Fitting a nanobody to a phosphohistidine phosphatase

How does a binder grip a surface where greasy side chains, hydroxyl groups and charges lie side by side? Nonpolar groups gain from being covered, while polar ones need new partners when their water is displaced. That is the problem at this site on the 14 kDa phosphohistidine phosphatase from Prymnesiophyceae, where a helix lies beside a strand and loops. Every structure here is computed, and every verdict on binding is drawn from those models rather than from experiment.

The target sequence, possibly one domain of the protein, is: MSVSPSLFESARAVDIDVGVFKYVLINMSDNRTLRARKLVRGYNGCEFHADVLSLATTRLVDPNITLNCVGGGRINHDAEHKKIHIYGYSQGFGRADHASATELCREAFGADYTLTWSDEGY

The starting nanobody is: QVQLVESGGGSVQAGGSLRLSCAASGNIYRILIMGWFRQAPGKEREGVAALIPGDGSTYYADSVKGRFTVSLDNAKNTVYLQMNSLKPEDTALYYCAATAMTRDPSTGRLVVPFYWGQGTQVTVSA

Computed backbone of the complex, before any changes:
């Protein structure tokens, strides 16, 4: 018998590319403990927010985990100048809570990043 | 509403084979994951196998690796579980399960519910 860390505990809170891309905010629930946490996922080359969720799902498969998309938008990640701007909405999933996504990014990227968000835009 | 309907359960002797089917129907925008769980008497439900239609990735419980194969017929939205070299400890109620994107009819928004089938019994005699 071995004990591996569950995906609930080990999944990165933020997994995003560099550039301008669609993102989704995911609520990940652990079916055994009923705990939940939020994840930010965004990738270049995804035409729709549903594509972002589909791609993120390939990295988040666990029989004890349930994923729910709780909105989306767009991220401008300028890694050269250490800036992240989170804005817009998803036509399919609705607007994400950008303040929550921004806080997760602040924790993931650290104090030398400038982070902003807006409910405006697309 | 999405429905999952299992079939193919039954009784076999140890060493035998069975093939389970699960057809998904209803207002589905996109299936993210389909798979199989099982529950033996007196035990908790456990994951058996899963398939991601988007890229064809598959996952198996250690107890079934090399004996069970999950596959998908995209045209029919049907996942299969081919169970070979069956053992008495494989005896269980087998449930199909899926995570699928659907549209909420009251809001028009996409939501991602989790769906269960009714289960199909597999019994393996020594």
């Amino acid at each position: 018998m071995s004990v591996s860390p569950s995906l609930f505990e080990s999944a990165r809170a933020v997994d995003i590319d560099v550039g301008v891309f669609k993102y989704v905010l995911i609520n990940m629930s652990d079916n055994r403990t009923l705990r939940a946490r939020k994840l930010v996922r965004g990738y270049n080359g995804c035409e729709f927010h549903a594509d972002v969720l589909s791609l993120a799902t390939t990295r988040l498969v666990d029989p004890n985990i349930t994923l729910n998309c709780v909105g989306g938008g767009r991220i401008n990640h300028d890694a050269e100048h250490k800036k992240i701007h989170i804005y817009g909405y998803s036509q399919g999933f609705g607007r994400a809570d950008h303040a929550s996504a921004t806080e997760l990014c602040r924790e993931a990227f650290g104090a030398d990043y400038t982070l902003t968000w807006s409910d405006e835009g697309y | 509403q999405v429905q999952l309907v299992e079939s193919g359960g039954g009784s076999v002797q140890a060493g035998g084979s069975l093939r389970l089917s699960c057809a998904a129907s209803g207002n589905i925008y996109r299936i993210l994951i389909m798979g199989w769980f099982r529950q033996a008497p007196g035990k908790e439900r456990e994951g058996v196998a899963a398939l991601i239609p988007g890229d064809g990735s598959t996952y198996y419980a250690d107890s079934v690796k090399g004996r069970f194969t999950v596959s998908l017929d995209n045209a029919k939205n049907t996942v299969y579980l081919q169970m070979n070299s069956l053992k008495p400890e494989d005896t269980a109620l087998y449930y199909c399960a899926a995570t699928a994107m659907t549209r909420d009819p009251s809001t028009g928004r996409l939501v991602v519910p989790f769906y269960w089938g009714q289960g199909t019994q597999v019994t393996v005699s020594a």

Numbering is sequential along each chain and follows no antibody scheme. At the outset, the binder's CDR1 loop meets the target helix from A50 to T57, CDR2 covers target T58 and V61, and CDR3 touches the helix and the target loop from G92 to G94. Each mutant is compared with the baseline, the best design so far.

What happens when D55G removes a side chain from the binder's CDR2? The mutant ranks higher and becomes the baseline. The aspartate rested against target T58, whereas glycine keeps no steady contact. Losing a contact may help here because the carboxylate was partly shielded from water with no opposite charge to pair with, or because glycine lets the loop bend more freely.

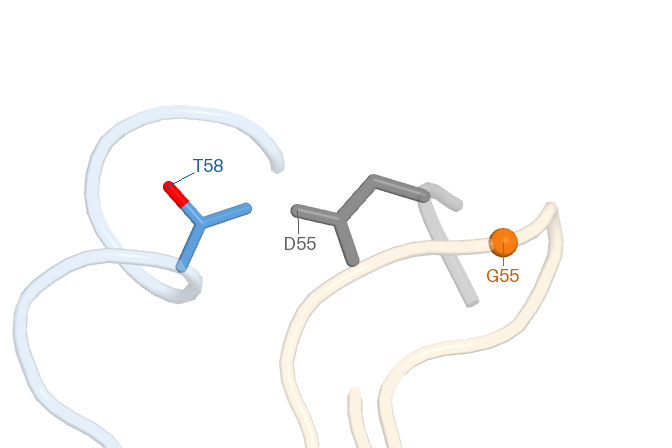
D55G beside target T58, with the old side chain in gray, the new residue in orange and target residues in blue. Each close-up shows one of several predicted models, with close polar atoms joined by dashes; a bond that most other predictions lack is treated as absent in the text.

How does P113N, in the binder's CDR3, fare? It ranks far lower, and the proline stays. P113 has no steady contact with the target, yet the asparagine mutant cannot be placed with confidence. The contacts offer no explanation.

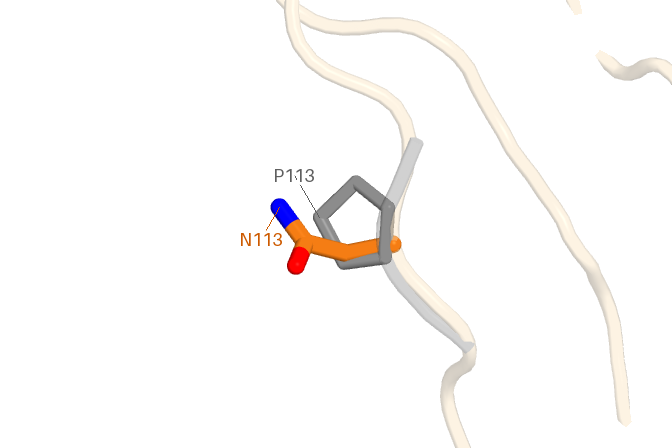
P113N laid onto the earlier design's pose, with no target residue close enough to draw.

Does S106V, also in the binder's CDR3, make a difference? The ranking hardly moves, so the baseline stands. Neither serine nor valine touches the target consistently, which suggests that the added nonpolar surface has nothing to cover.

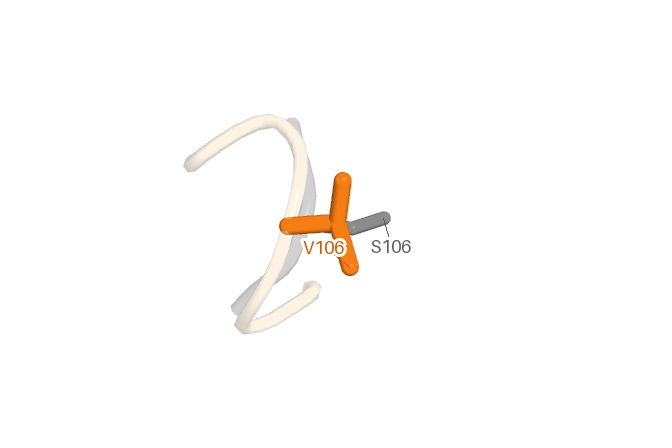
S106V, with no target residue within drawing distance.

What about Y29R, which adds a positive charge to the binder's CDR1? This mutant ranks much lower and is dropped. The tyrosine only grazes target A50, but with arginine no reliable pose emerges. The ring may support the loop, or a second positive charge may sit poorly next to binder R30.

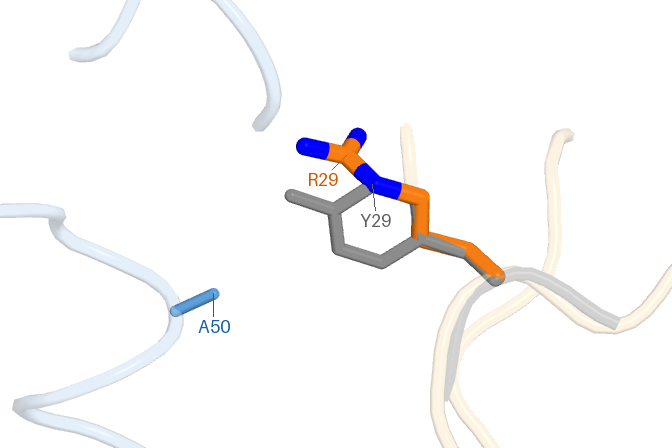
Y29R near target A50.

Where does I52P, in the binder's CDR2, land? It ranks higher, making D55G/I52P the baseline. In the previous baseline, isoleucine lies against target T57, T58 and V61, and proline keeps the last two. Its compact ring still supplies a nonpolar face, and by restricting the backbone it may hold the loop in a suitable shape.

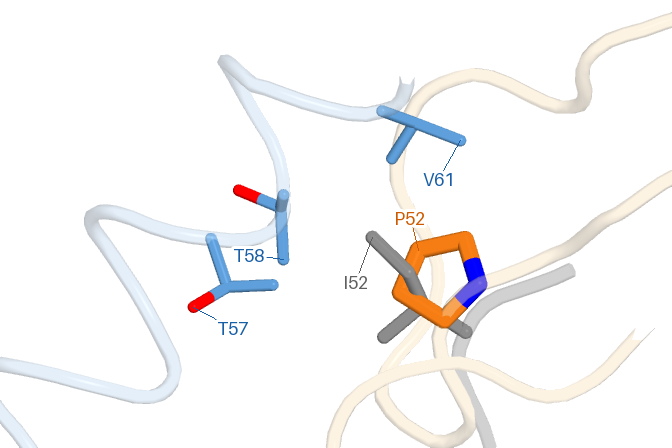
I52P with target T57, T58 and V61.

How does S106V do on this baseline? Again the ranking is about level, and serine is kept. Position 106 stays clear of the target with either residue. Binder R109 loses its contact with target G94 in this mutant, at no evident cost.

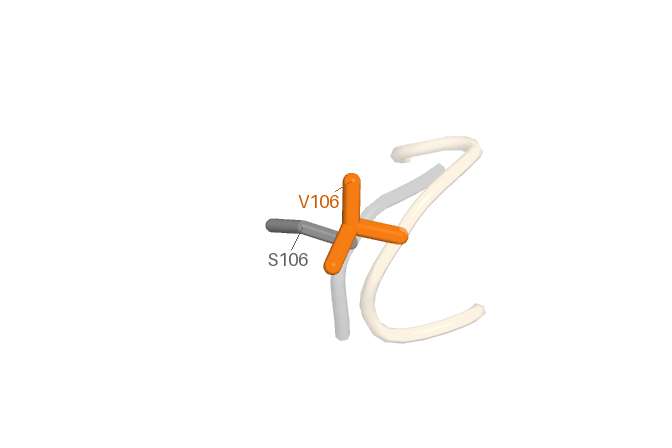
S106V on the D55G/I52P baseline, with no target residue near enough to show.

What follows from reversing a charge in the binder's CDR1 with R30D? The mutant ranks far lower and is set aside. Arginine forms a salt bridge with target D51, donates hydrogen bonds to S54 and the backbone of A50, and leans on A50 as well. Aspartate cannot donate those bonds and would be expected to repel D51. The binder adopts a different pose, in which D30 pairs with target K38.

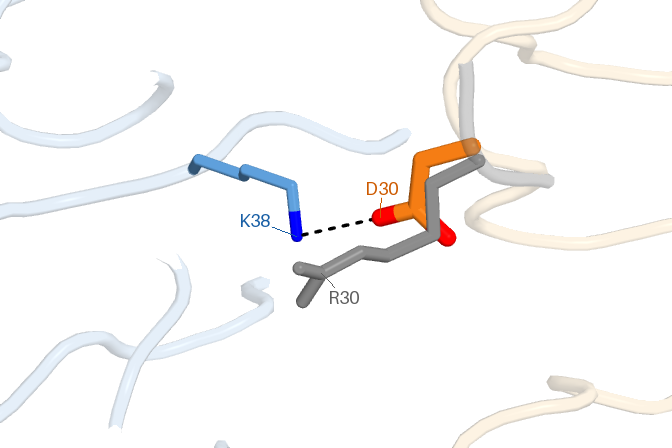
R30D and target K38, with the old binder laid onto the new pose.

What does one extra carbon do, with V112I in the binder's CDR3? It ranks much lower, so valine remains. V112 lightly brushes target L53, L67, N68, C69 and F93, while the isoleucine mutant has no dependable pose. With so many neighbors just within reach, there is probably little room for a larger side chain.

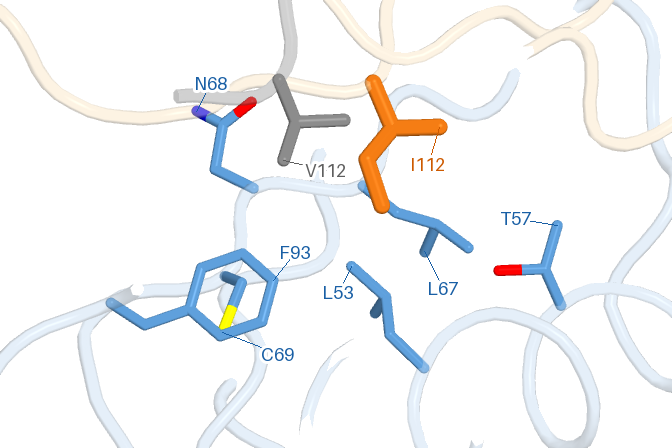
V112I among target L53, T57, L67, N68, C69 and F93.

And P113N in the binder's CDR3, now with I52P present? This time it ranks higher, and the baseline becomes D55G/I52P/P113N. Neither residue at 113 makes a steady contact. Elsewhere, binder S57 gains a backbone-to-backbone hydrogen bond with target T58, and binder R109 lets go of target G94. The effect seems indirect. Only I52P separates this mutant from the earlier P113N one, so the reversal may reflect context, though variability in the predictions could contribute.

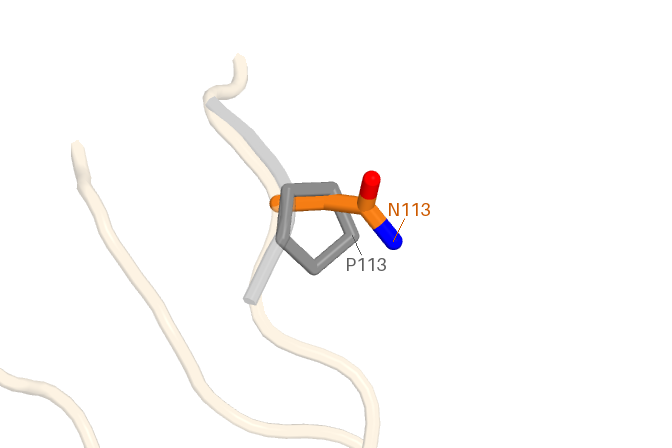
P113N on the D55G/I52P baseline, with no target residue close enough to appear.

How does exchanging isomers with L32I, in the binder's CDR1, turn out? The mutant ranks far lower and is not kept. Leucine nestles against target L53 and S54, but isoleucine meets T57 instead, and the pose shifts. Binder V112 gains contact with target L53, while binder P52 loses target V61 and binder S57 loses its hydrogen bond to target T58. Branching nearer the backbone apparently fits this part of the helix poorly.

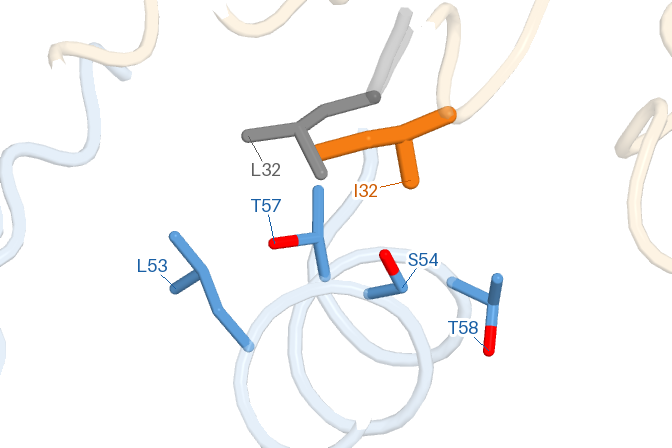
L32I alongside target L53, S54, T57 and T58.

What of R30T, a small neutral residue in the binder's CDR1? It ranks far below the baseline, which stays unchanged. Arginine's links to target A50, D51 and S54 give way to a model with no trustworthy pose. Threonine can form hydrogen bonds, but it presumably lacks the reach and charge to stand in.

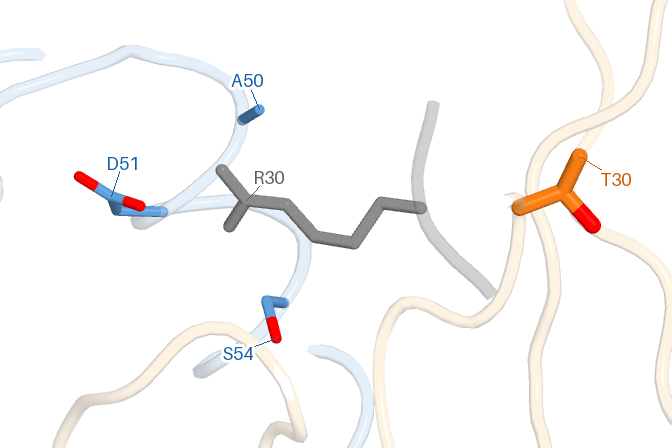
R30T facing target A50, D51 and S54.

What comes of placing an acid in the binder's CDR1 with L32D? This mutant also ranks much lower and is discarded. Where leucine covered target L53 and S54, aspartate leaves the binder's placement uncertain. A carboxylate is costly to bury against a leucine. Together with L32I, this suggests that both shape and nonpolar character matter.

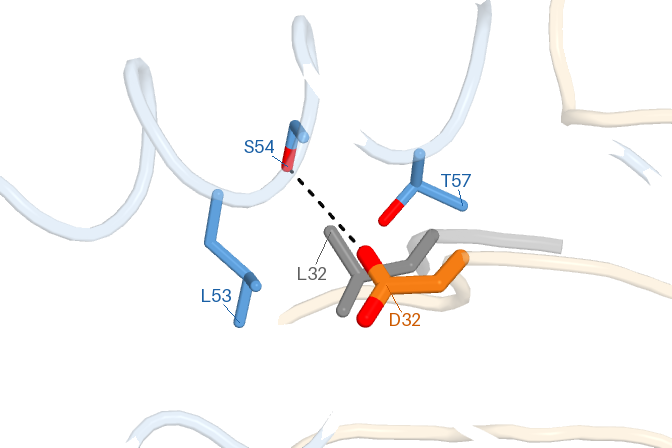
L32D next to target L53, S54 and T57.

How does R30K, which keeps the positive charge in the binder's CDR1, compare? It ranks far lower, and arginine is retained. Lysine preserves the salt bridge to target D51 but loses the contacts with A50 and S54. Charge alone therefore seems insufficient: arginine's broad, flat guanidinium group can serve several partners at once.

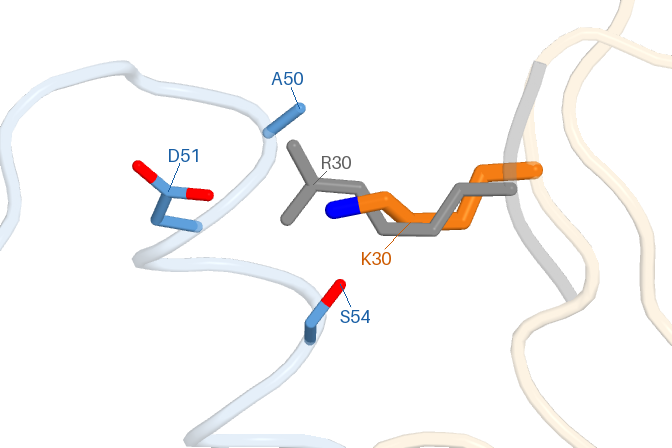
R30K with target A50, D51 and S54.

What does G55E, in the binder's CDR2, bring? The mutant ranks much lower, so glycine stays. G55 just skims target T58, while glutamate finds no steady partner and the binder docks differently. Both acids tried here trail glycine, which could reflect their charge, their bulk or a less flexible backbone.

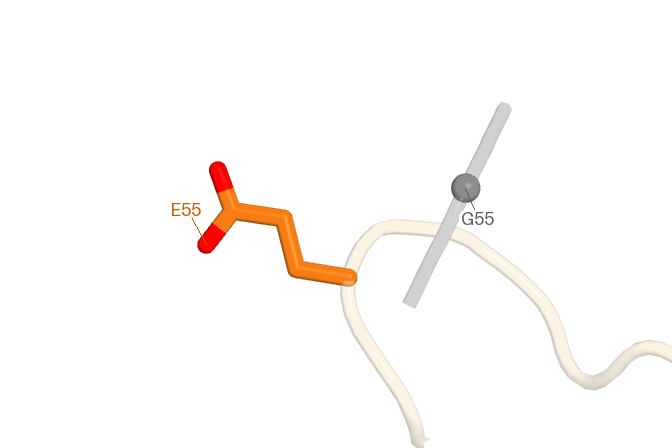
G55E, with the old binder laid onto the new pose and no target residue close enough to draw.

Where does R109F, an aromatic ring in the binder's CDR3, rank? It comes out roughly even and is not adopted. Arginine makes only glancing contact with the target from Q91 to G94, and phenylalanine settles against G94. Binder Y29 also gains contact with target A50, as does binder A50 with target P63. Why these additions bring no clear benefit is not apparent.

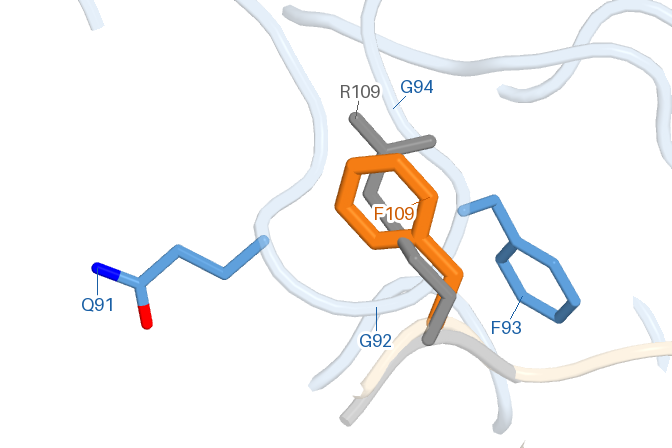
R109F by target Q91, G92, F93 and G94.

The best design overall is D55G/I52P/P113N, which ranks far higher than the start and has a confidently predicted interface.

Its sequence is: QVQLVESGGGSVQAGGSLRLSCAASGNIYRILIMGWFRQAPGKEREGVAALPPGGGSTYYADSVKGRFTVSLDNAKNTVYLQMNSLKPEDTALYYCAATAMTRDPSTGRLVVNFYWGQGTQVTVSA

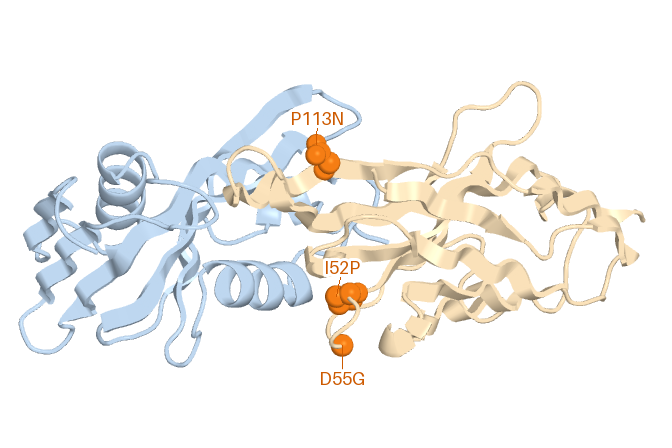
The final complex, with the target in pale blue, the binder in pale orange and the side chains changed from the start as orange spheres.

So what does this target want? In CDR1, the predictions favor arginine at binder position 30, engaging target A50, D51 and S54 together, and leucine at 32 against L53 and S54. In CDR2, they favor a compact proline at 52 over target T58 and V61 and glycine at 55, with the backbone of binder S57 bonding to T58. In CDR3, they favor valine at 112 beside target N68, and asparagine at 113 only in the design carrying I52P.

Other contacts in the model were never varied. Binder I33 covers target V61, and binder F37 and Y59 meet target P63. Binder M101 lies on target A50, L53 and F93, while binder L110 covers target G92 and F93 and forms a backbone hydrogen bond with G92.

The predictions are indifferent to the swaps tried at binder positions 106 and 109. They disfavor arginine at 29, acids at 30, 32 and 55, threonine at 30, and even the close substitutes R30K, L32I and V112I.